Researcher: Let's start with the surface the binder covers. It belongs to a bacterial protein of the gamma carbonic anhydrase family, and it is mostly strands and loops, rich in nonpolar side chains and glycines, with some charged residues among them. The binder is an 80-residue minibinder that meets it with its first helix, its fifth helix and the loop at its tail. The poses and the binding effects we discuss are all computed; none is measured.
Target sequence: MVPYKEISPKLDNSVFLADGARVVGDVVMEKNGSVWFNAVVRGDVHSIYIGENTNIQDNALIHCTFKKFPTKIGKNVSIGHLAIVHGCTIENGCLIGMGAIIMDDAVIGEDSIVGAGSIVTQGVKIPPRSLVIGSPAKVIRQVTDKEVEGILATTLRYLEYAKGFDFTVG
Starting binder: QSLSAAEMLGLARLISARVQFFYEYGKKNGISLKDSYELFKKKYPKAFDNPNVSKYFDKIFKDNDDDDDDDLVIKLLIYF

In silico complex, binder last:
């Protein structure tokens, strides 16, 4: 964990930090969260909030826009490998596919899936339970109840993966 | 050989664009996601010259031959 201008991250004791993970500045992470290999969560220009059971996968980047756009990520969210989540809101129970980009002031509504490699452009508001793909991303259908259960299963799987390393932040 | 991070990102974007196209085409024309893929693979073979793309689609369809289109879309978009 890395302080920035005397502000240090506030991570629950249960949060898993993999090797190479960088968590900087004004970051709050709730219980059972995880930051995986070489991911960067950098709260140096605005605040970052990350809810319970949320995983930030390998090489993902979580950042903000200076004093203008914080980043807020809800509970039970999976942020896929190489994703960029920048100055936006990801509501509870979402899956952000690998390599996806979520831009400033966008909102990904609860229980939604952003497909791998998709780009959600600035200011776009995605309704709850949306399957979104493309560059620029478009809603192509509604997420089903089975798929909502699958997203939750993914977050639980990452919690189990973290337990395999048998350590905690503190 | 393993793919670089840049190659993985490019591949993910191409796969997502293909999934979007085949899903929407299939819904409009009343054919399955798999049949849309096979149709365009035959009609425009140069568009599928990247073996990493075609192998990925072929593997997902082979491994999940009982799945409907909605299940296949999710698997194509998250198993990469």

Researcher: The first variant carries Y23E and I74H. Y23, on helix 1, packs against the target's I140 and R141; I74, on helix 5, packs against L131 and E147. Do these mutations make the design a weaker binder?

Modeller: Yes, weaker, by prediction. The model settles on no trustworthy pose, so the new contacts can't be read. Both mutations put a more polar side chain beside nonpolar target residues, which may be the trouble, but the pair can't be separated. The starting design remains the incumbent.

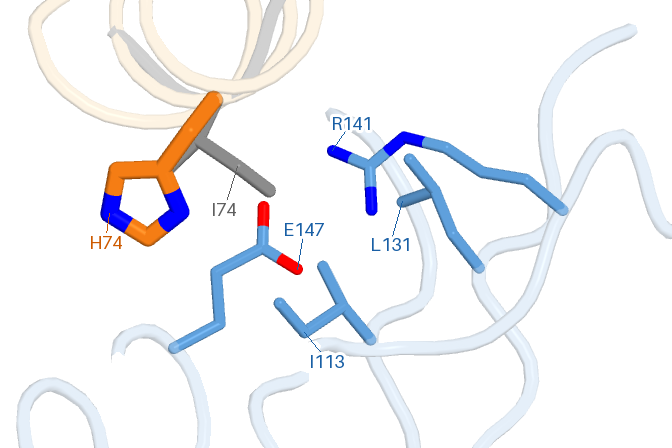
I74H on the binder, with the old side chain in gray, the new one in orange and the target's I113, L131, R141 and E147 in blue. Each close-up shows one of several predicted models, with close polar atoms joined by dashes; the text counts only contacts that most of the models share.

Researcher: Next, M8K and V19K, both on helix 1. In the incumbent, M8 only grazes the target's M98, and V19 only grazes I133. What verdict would you give the pair?

Modeller: Unfavourable; predicted binding goes down. Again the pose is too uncertain to show what either lysine does. A plausible reason is that each mutation sets a positive charge near a nonpolar residue. The incumbent stays.

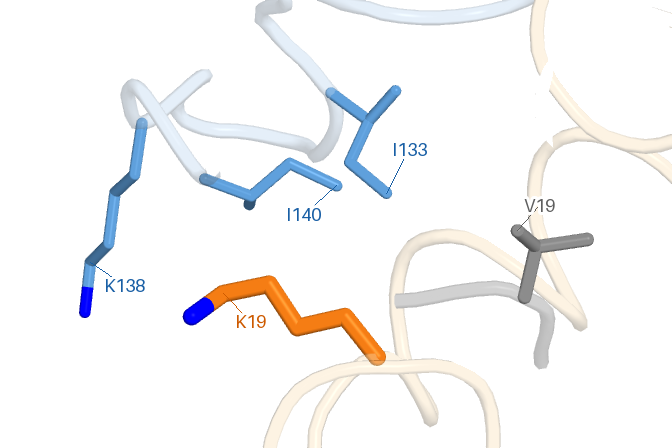
V19K laid onto the earlier design's pose, near the target's I133, K138 and I140.

Researcher: The third variant has S16I on helix 1, with I74V and L77Y on helix 5. The S16 side chain hydrogen-bonds to the backbone of the target's A116, I74 packs on L131 and E147, and L77 packs on G115 and I133. What do the three do to binding?

Modeller: Together they weaken it, according to the prediction, and the interface can't be modelled with confidence. Isoleucine can't replace serine's side-chain hydrogen bond, which may contribute. The data don't say how much each mutation matters, and the incumbent is kept.

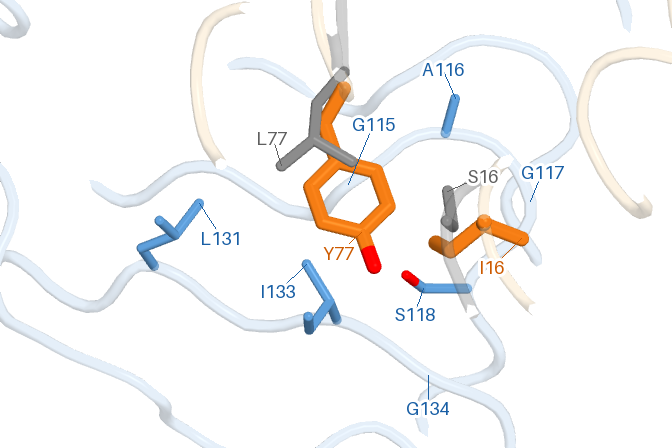
S16I and L77Y, with the target's G115, A116, G117, S118, L131, I133 and G134.

Researcher: Now S16D with F80N. S16 still has its hydrogen bond to the A116 backbone, and F80, in the tail loop, packs on the target's M98. Does this variant leave binding unchanged?

Modeller: Yes, predicted binding is about the same. D16 hydrogen-bonds to the target's S118 and to the backbone of G134, and packs on I133. N80 has no lasting contact, though the binder's Y79 now packs on M98, while L77 lets go of G115. The new polar contacts may offset what is lost. The incumbent isn't replaced.

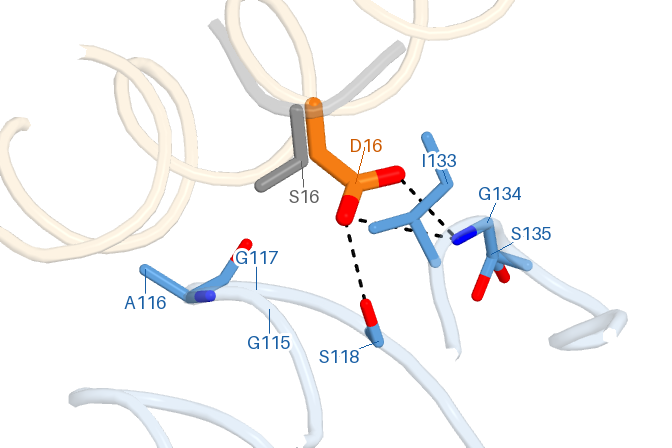
S16D, with the target's G115, A116, G117, S118, I133, G134 and S135.

Researcher: V19Y and F80W come next. V19 lightly touches I133 from helix 1, and F80 packs on M98 from the tail loop. Is the result a weaker binder?

Modeller: Yes, it is predicted to be weaker, and without a reliable pose to inspect. Both new side chains are larger than the old ones, so bulk is a possible cause, but nothing here assigns the loss to one of them. The incumbent holds.

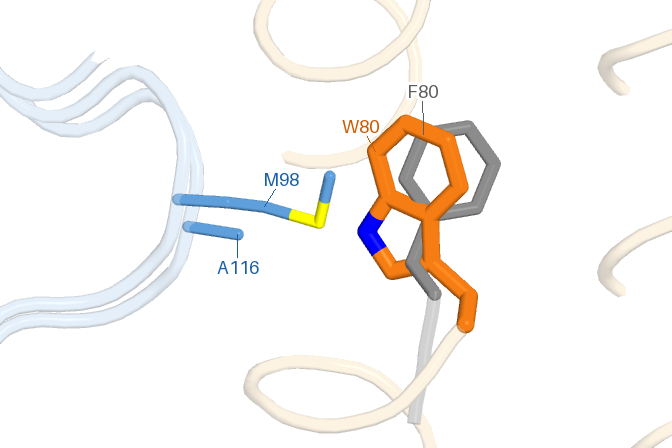
F80W, near the target's M98 and A116.

Researcher: Here is a single mutation, L9Q on helix 1. L9 packs on the target's G99. Your verdict?

Modeller: Neutral; predicted binding is flat. Q9 makes only slight contact with the target's L82 and I84. Leucine's nonpolar contact probably adds little at this stage, since a polar side chain can take its place at no clear cost. The incumbent carries on with L9.

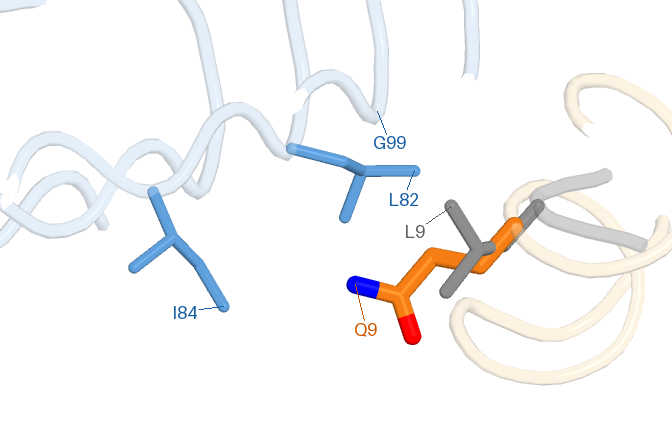
L9Q, with the target's L82, I84 and G99.

Researcher: K27R and D70E each keep their charge. K27, on helix 1, brushes the target's I140. D70, on helix 5, has a salt bridge with R141, packs on it, and hydrogen-bonds to it through its own backbone. What do the mutations do to binding?

Modeller: Nothing notable; binding is expected to hold steady. R27 gains a hydrogen bond to the backbone of I140, and E70 keeps all three of D70's interactions with R141. Retaining the negative charge opposite an arginine likely explains why position 70 tolerates the change. The incumbent is unchanged.

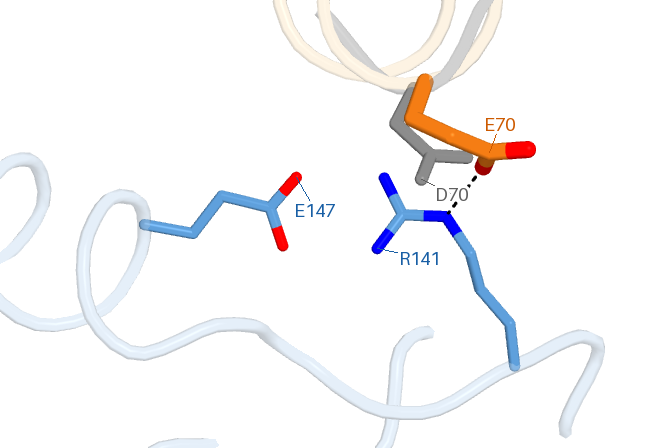
D70E, beside the target's R141 and E147.

Researcher: Then R13F and Q20F, both on helix 1. R13 packs on the target's G117 and Q20 on I133. Does binding stay unchanged?

Modeller: No, predicted binding goes down, and the model offers no dependable pose. R13F removes a positive charge and Q20F a polar group, both in favour of a bulky aromatic ring. Either could be responsible, so the reason stays open. The incumbent remains.

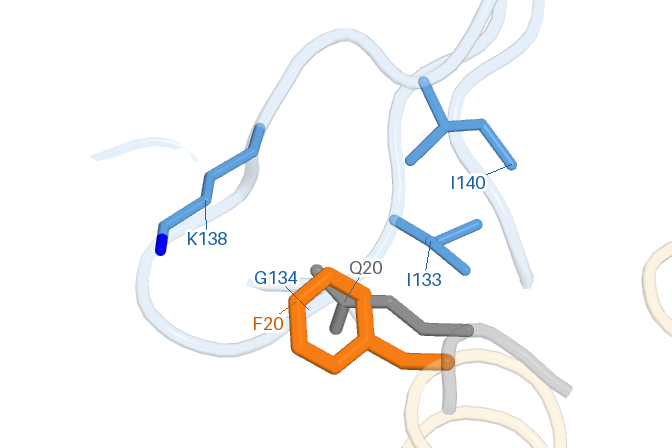
Q20F, near the target's I133, G134, K138 and I140.

Researcher: A12L is another single mutation on helix 1. A12 packs on the target's A116. Does the larger side chain make the binder weaker?

Modeller: No, a stronger one, by prediction. L12 packs on M98, and R13 now hydrogen-bonds to the backbones of G99 and G117 and packs on I101. There are losses too: S16's hydrogen bond to A116, and D71's salt bridge with K146, along with its closeness to the like-charged E147. The likely gain is leucine's larger nonpolar surface against methionine. The A12L design becomes the incumbent.

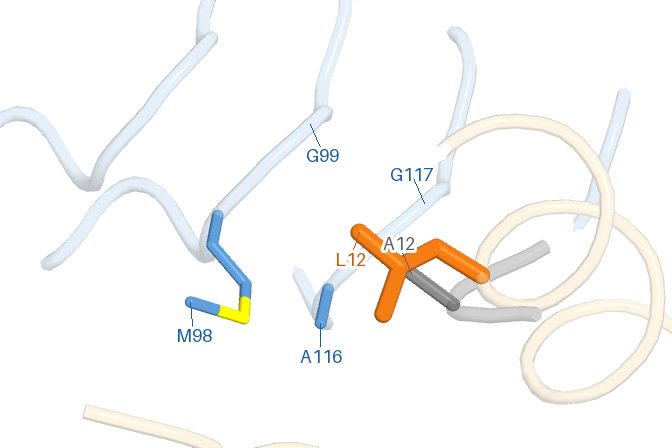
A12L, with the target's M98, G99, A116 and G117.

Researcher: On that incumbent, four mutations arrive together: Q20L on helix 1, V73L on helix 5, and I78L and Y79P in the tail loop. Q20 hydrogen-bonds to the backbone of I133 and packs on I133 and G134. V73 scarcely reaches L131 and I140, I78 has no steady contact, and Y79 packs on M98. What verdict do they get?

Modeller: Favourable; predicted binding goes up. L20 packs on I133 and K138, L73 on L131, I140 and R141, L78 on L95 and I113, and P79 on M98 and A116. Elsewhere, D71 regains its salt bridge with K146 and L77 reaches L131. The added nonpolar contact probably helps, but credit belongs to the group. All four are carried forward in the new incumbent.

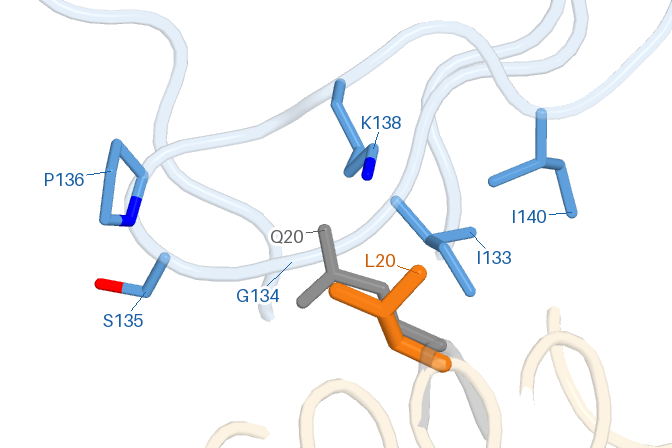
Q20L, with the target's I133, G134, S135, P136, K138 and I140.

Researcher: Next are A5K on helix 1, and I74M and L77I on helix 5. A5 has no steady target contact now. I74 packs on L131 and E147. L77 packs on L131 and I133 and shares a backbone-to-backbone hydrogen bond with A116. What is the effect on binding?

Modeller: The variant is predicted to bind more strongly. K5 hydrogen-bonds to the target's N59 and packs on L82, M74 keeps I74's contacts, and I77 keeps those of L77 while adding G115. Lysine's length and polarity plausibly let it reach N59 where alanine couldn't, though its share of the gain is unknown. This variant is the new incumbent.

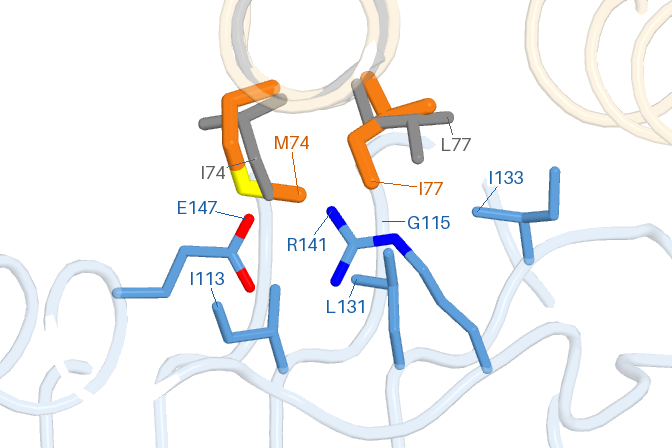
I74M and L77I, with the target's I113, G115, L131, I133, R141 and E147.

Researcher: F22I is on helix 1, at a residue with no steady contact with the target. Does it leave binding unchanged?

Modeller: No, binding is predicted to fall by a large margin. I22 doesn't touch the target either, but the whole pose shifts. K5 loses N59 and L82, and L9 trades G99 for N59; L12 now packs on H81 and I15 on M98. Perhaps the smaller, non-aromatic side chain supports the binder's own fold less well, but the contacts don't prove it. The incumbent keeps F22.

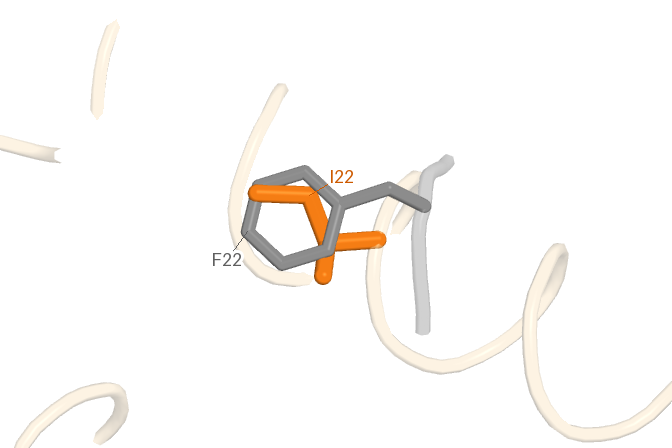
F22I, with the old binder laid onto the new pose and no target residue close enough to be drawn.

Researcher: Now L20Y on helix 1 with L78I in the tail loop. L20 packs on the target's I133 and K138, and L78 on L95 and I113. Is this a weaker binder?

Modeller: No, predicted binding is about unchanged. Y20 keeps its predecessor's contacts and adds I140, and I78 keeps both of its own. K27 gains a hydrogen bond to the backbone of I140 and M74 reaches I113, while E24 loses its packing and salt bridge with K138. Those changes may balance out. The incumbent stays.

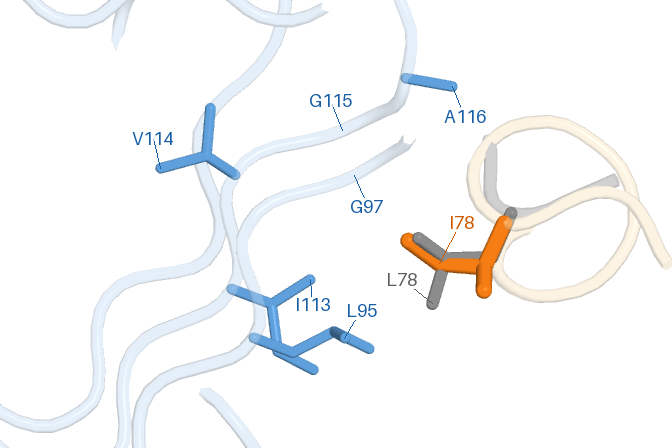
L78I, with the target's L95, G97, I113, V114, G115 and A116.

Researcher: D70L and I77K are both on helix 5. D70 has its salt bridge with R141. I77 packs on G115, L131 and I133 and has the backbone-to-backbone hydrogen bond with A116. What verdict do you give?

Modeller: Strongly unfavourable; predicted binding drops far below the incumbent's, and the pose can't be relied on. One mutation removes the negative charge facing an arginine, and the other places a positive charge among nonpolar residues. Both are reasonable suspects, and they weren't tested apart. The incumbent is retained.

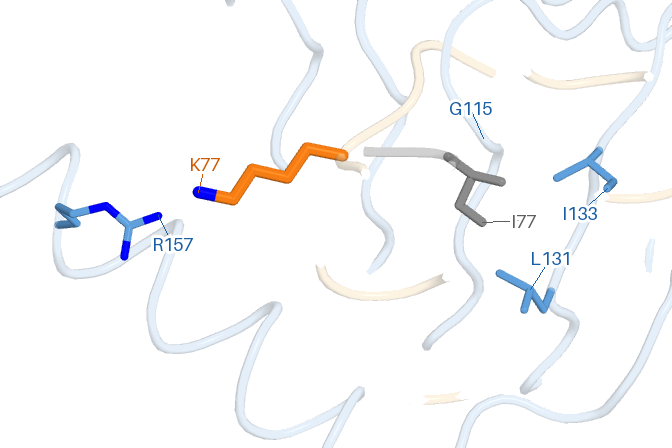
I77K laid onto the earlier design's pose, with the target's G115, L131, I133 and R157.

Researcher: V19H is alone this time. V19, on helix 1, now packs on I133. What does histidine do to binding?

Modeller: It weakens it greatly, in the prediction. H19 still packs on I133, and the only listed loss is R13's packing on G117. Histidine is more polar than valine, a poorer match for isoleucine, but the contacts hardly account for so large a drop. V19 stays in the incumbent.

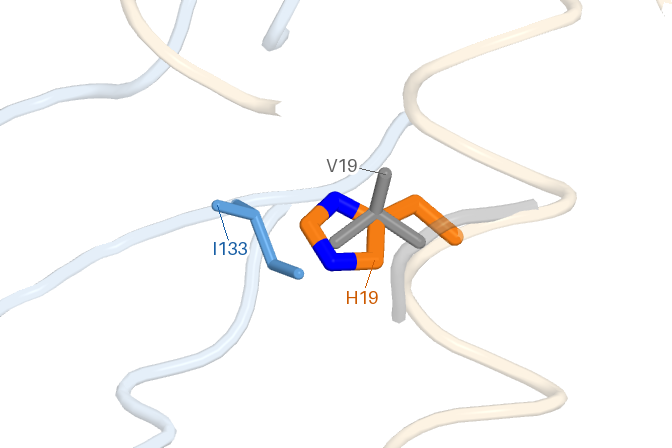
V19H, beside the target's I133.

Researcher: Four more come together: L12M and S16N on helix 1, M74L and I77L on helix 5. L12 packs on M98. S16 packs on G117 and hydrogen-bonds to S118 and the G134 backbone. M74 packs on L131 and E147, and I77 has its contacts with G115, L131, I133 and A116. Does binding hold?

Modeller: No, it is predicted to go down. M12 and L74 keep their contacts, and N16 even adds a hydrogen bond to the A116 backbone. L77 keeps I133 and the backbone bond but loses G115 and L131. D70 gains packing and a backbone hydrogen bond to R141. Meanwhile V19 loses I133, E24 its packing on K138, and D71 its salt bridge with K146. Those losses may outweigh the gains, but no single mutation can be blamed. The incumbent stands.

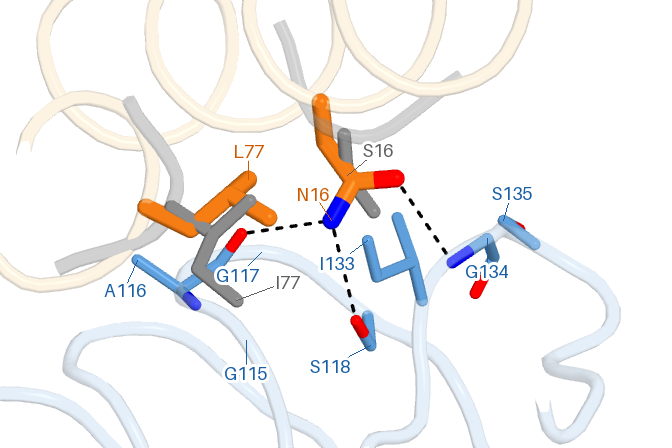
S16N and I77L, with the target's G115, A116, G117, S118, I133, G134 and S135.

Researcher: D70E returns, now with F80Q. D70 has its salt bridge with R141, and F80 packs on M98. Does the pair weaken the binder?

Modeller: No, binding is predicted to stay about level. E70 keeps the salt bridge and packs on R141, as its unchanged charge would suggest. Q80 has no steady contact. M74 gains I113, while D71 loses K146 and L73 loses L131. The incumbent is still in place.

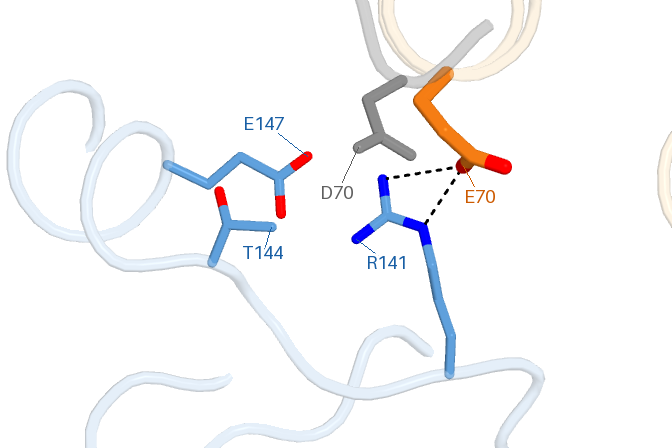
D70E, with the target's R141, T144 and E147.

Researcher: Last, A17D and F21M, both on helix 1. Neither A17 nor F21 has a steady contact with the target. What is your verdict?

Modeller: Favourable; binding is predicted to rise. D17 hydrogen-bonds to the target's S135 and to its backbone, while M21 still touches nothing on the target. Aspartate's polar side chain can make bonds that alanine's can't, a likely part of the gain, though F21M came along and its effect is unknown. Both mutations are kept.

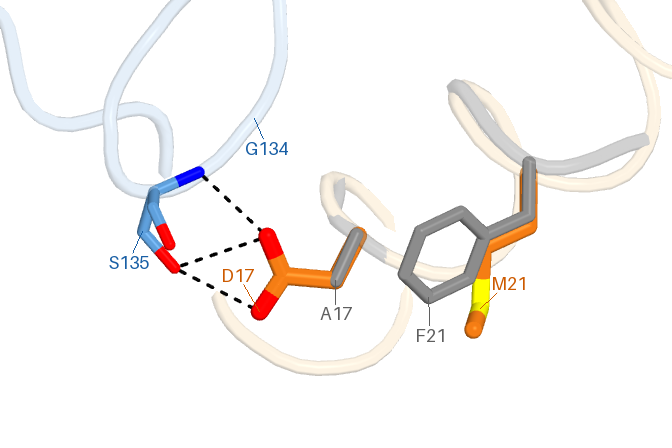
A17D and F21M, with the target's G134 and S135.

Researcher: So which design finishes as the best?

Modeller: This last one. It is predicted to bind far better than the starting design, with a confidently modelled interface.
Final design: QSLSKAEMLGLLRLISDRVLMFYEYGKKNGISLKDSYELFKKKYPKAFDNPNVSKYFDKIFKDNDDDDDDDLLMKLILPF

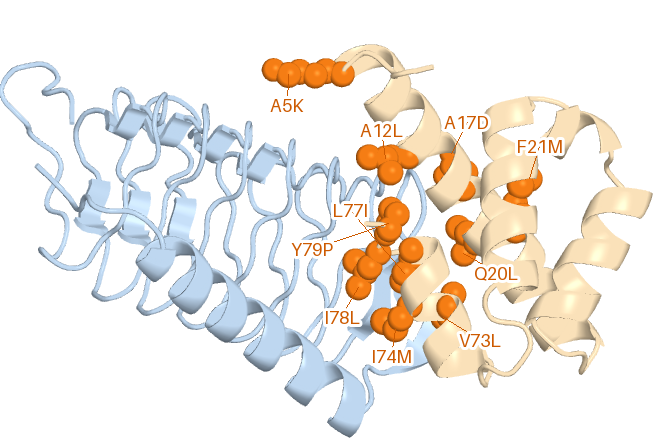
The whole final complex, with the target in pale blue, the binder in pale orange and the side chains that differ from the start as orange spheres.

Researcher: What does this target want from a binder?

Modeller: The predictions favor a nonpolar core with polar contacts placed around it. On helix 1, leucine at 12 suits M98, the clearest gain because it was tested alone. Valine at 19 is worth keeping against I133: histidine alone costs a great deal, and lysine and tyrosine appear only in losing pairs. Position 20 accepts leucine, and tyrosine in a neutral pair.

Researcher: And helix 5 with the tail?

Modeller: Nonpolar side chains suit 73, 74, 77 and 78, facing L131, I133, I140, L95 and I113. Shape may matter as well, since some nonpolar swaps at 74 and 77 sit in losing groups. Position 70 wants a negative charge for R141, and aspartate or glutamate will do. Position 80 seems forgiving: two polar replacements came out level, each with a partner mutation.

Researcher: Where do polar side chains belong?

Modeller: Lysine at 5 for N59, arginine at 13 for the backbones of G99 and G117, a small polar residue at 16 near S118 and G134, and aspartate at 17 for S135. Aspartate at 16 was tolerated, but isoleucine there was in a losing group. E24 and D71 also pair with K138 and K146, though neither was mutated.

Researcher: What should a designer avoid?

Modeller: Charge set against the nonpolar patch, such as lysine at 19 or 77, though both were tested with partners. Also avoid treating residues that don't touch the target as free to change: F22 makes no steady contact, yet replacing it brings one of the largest predicted losses.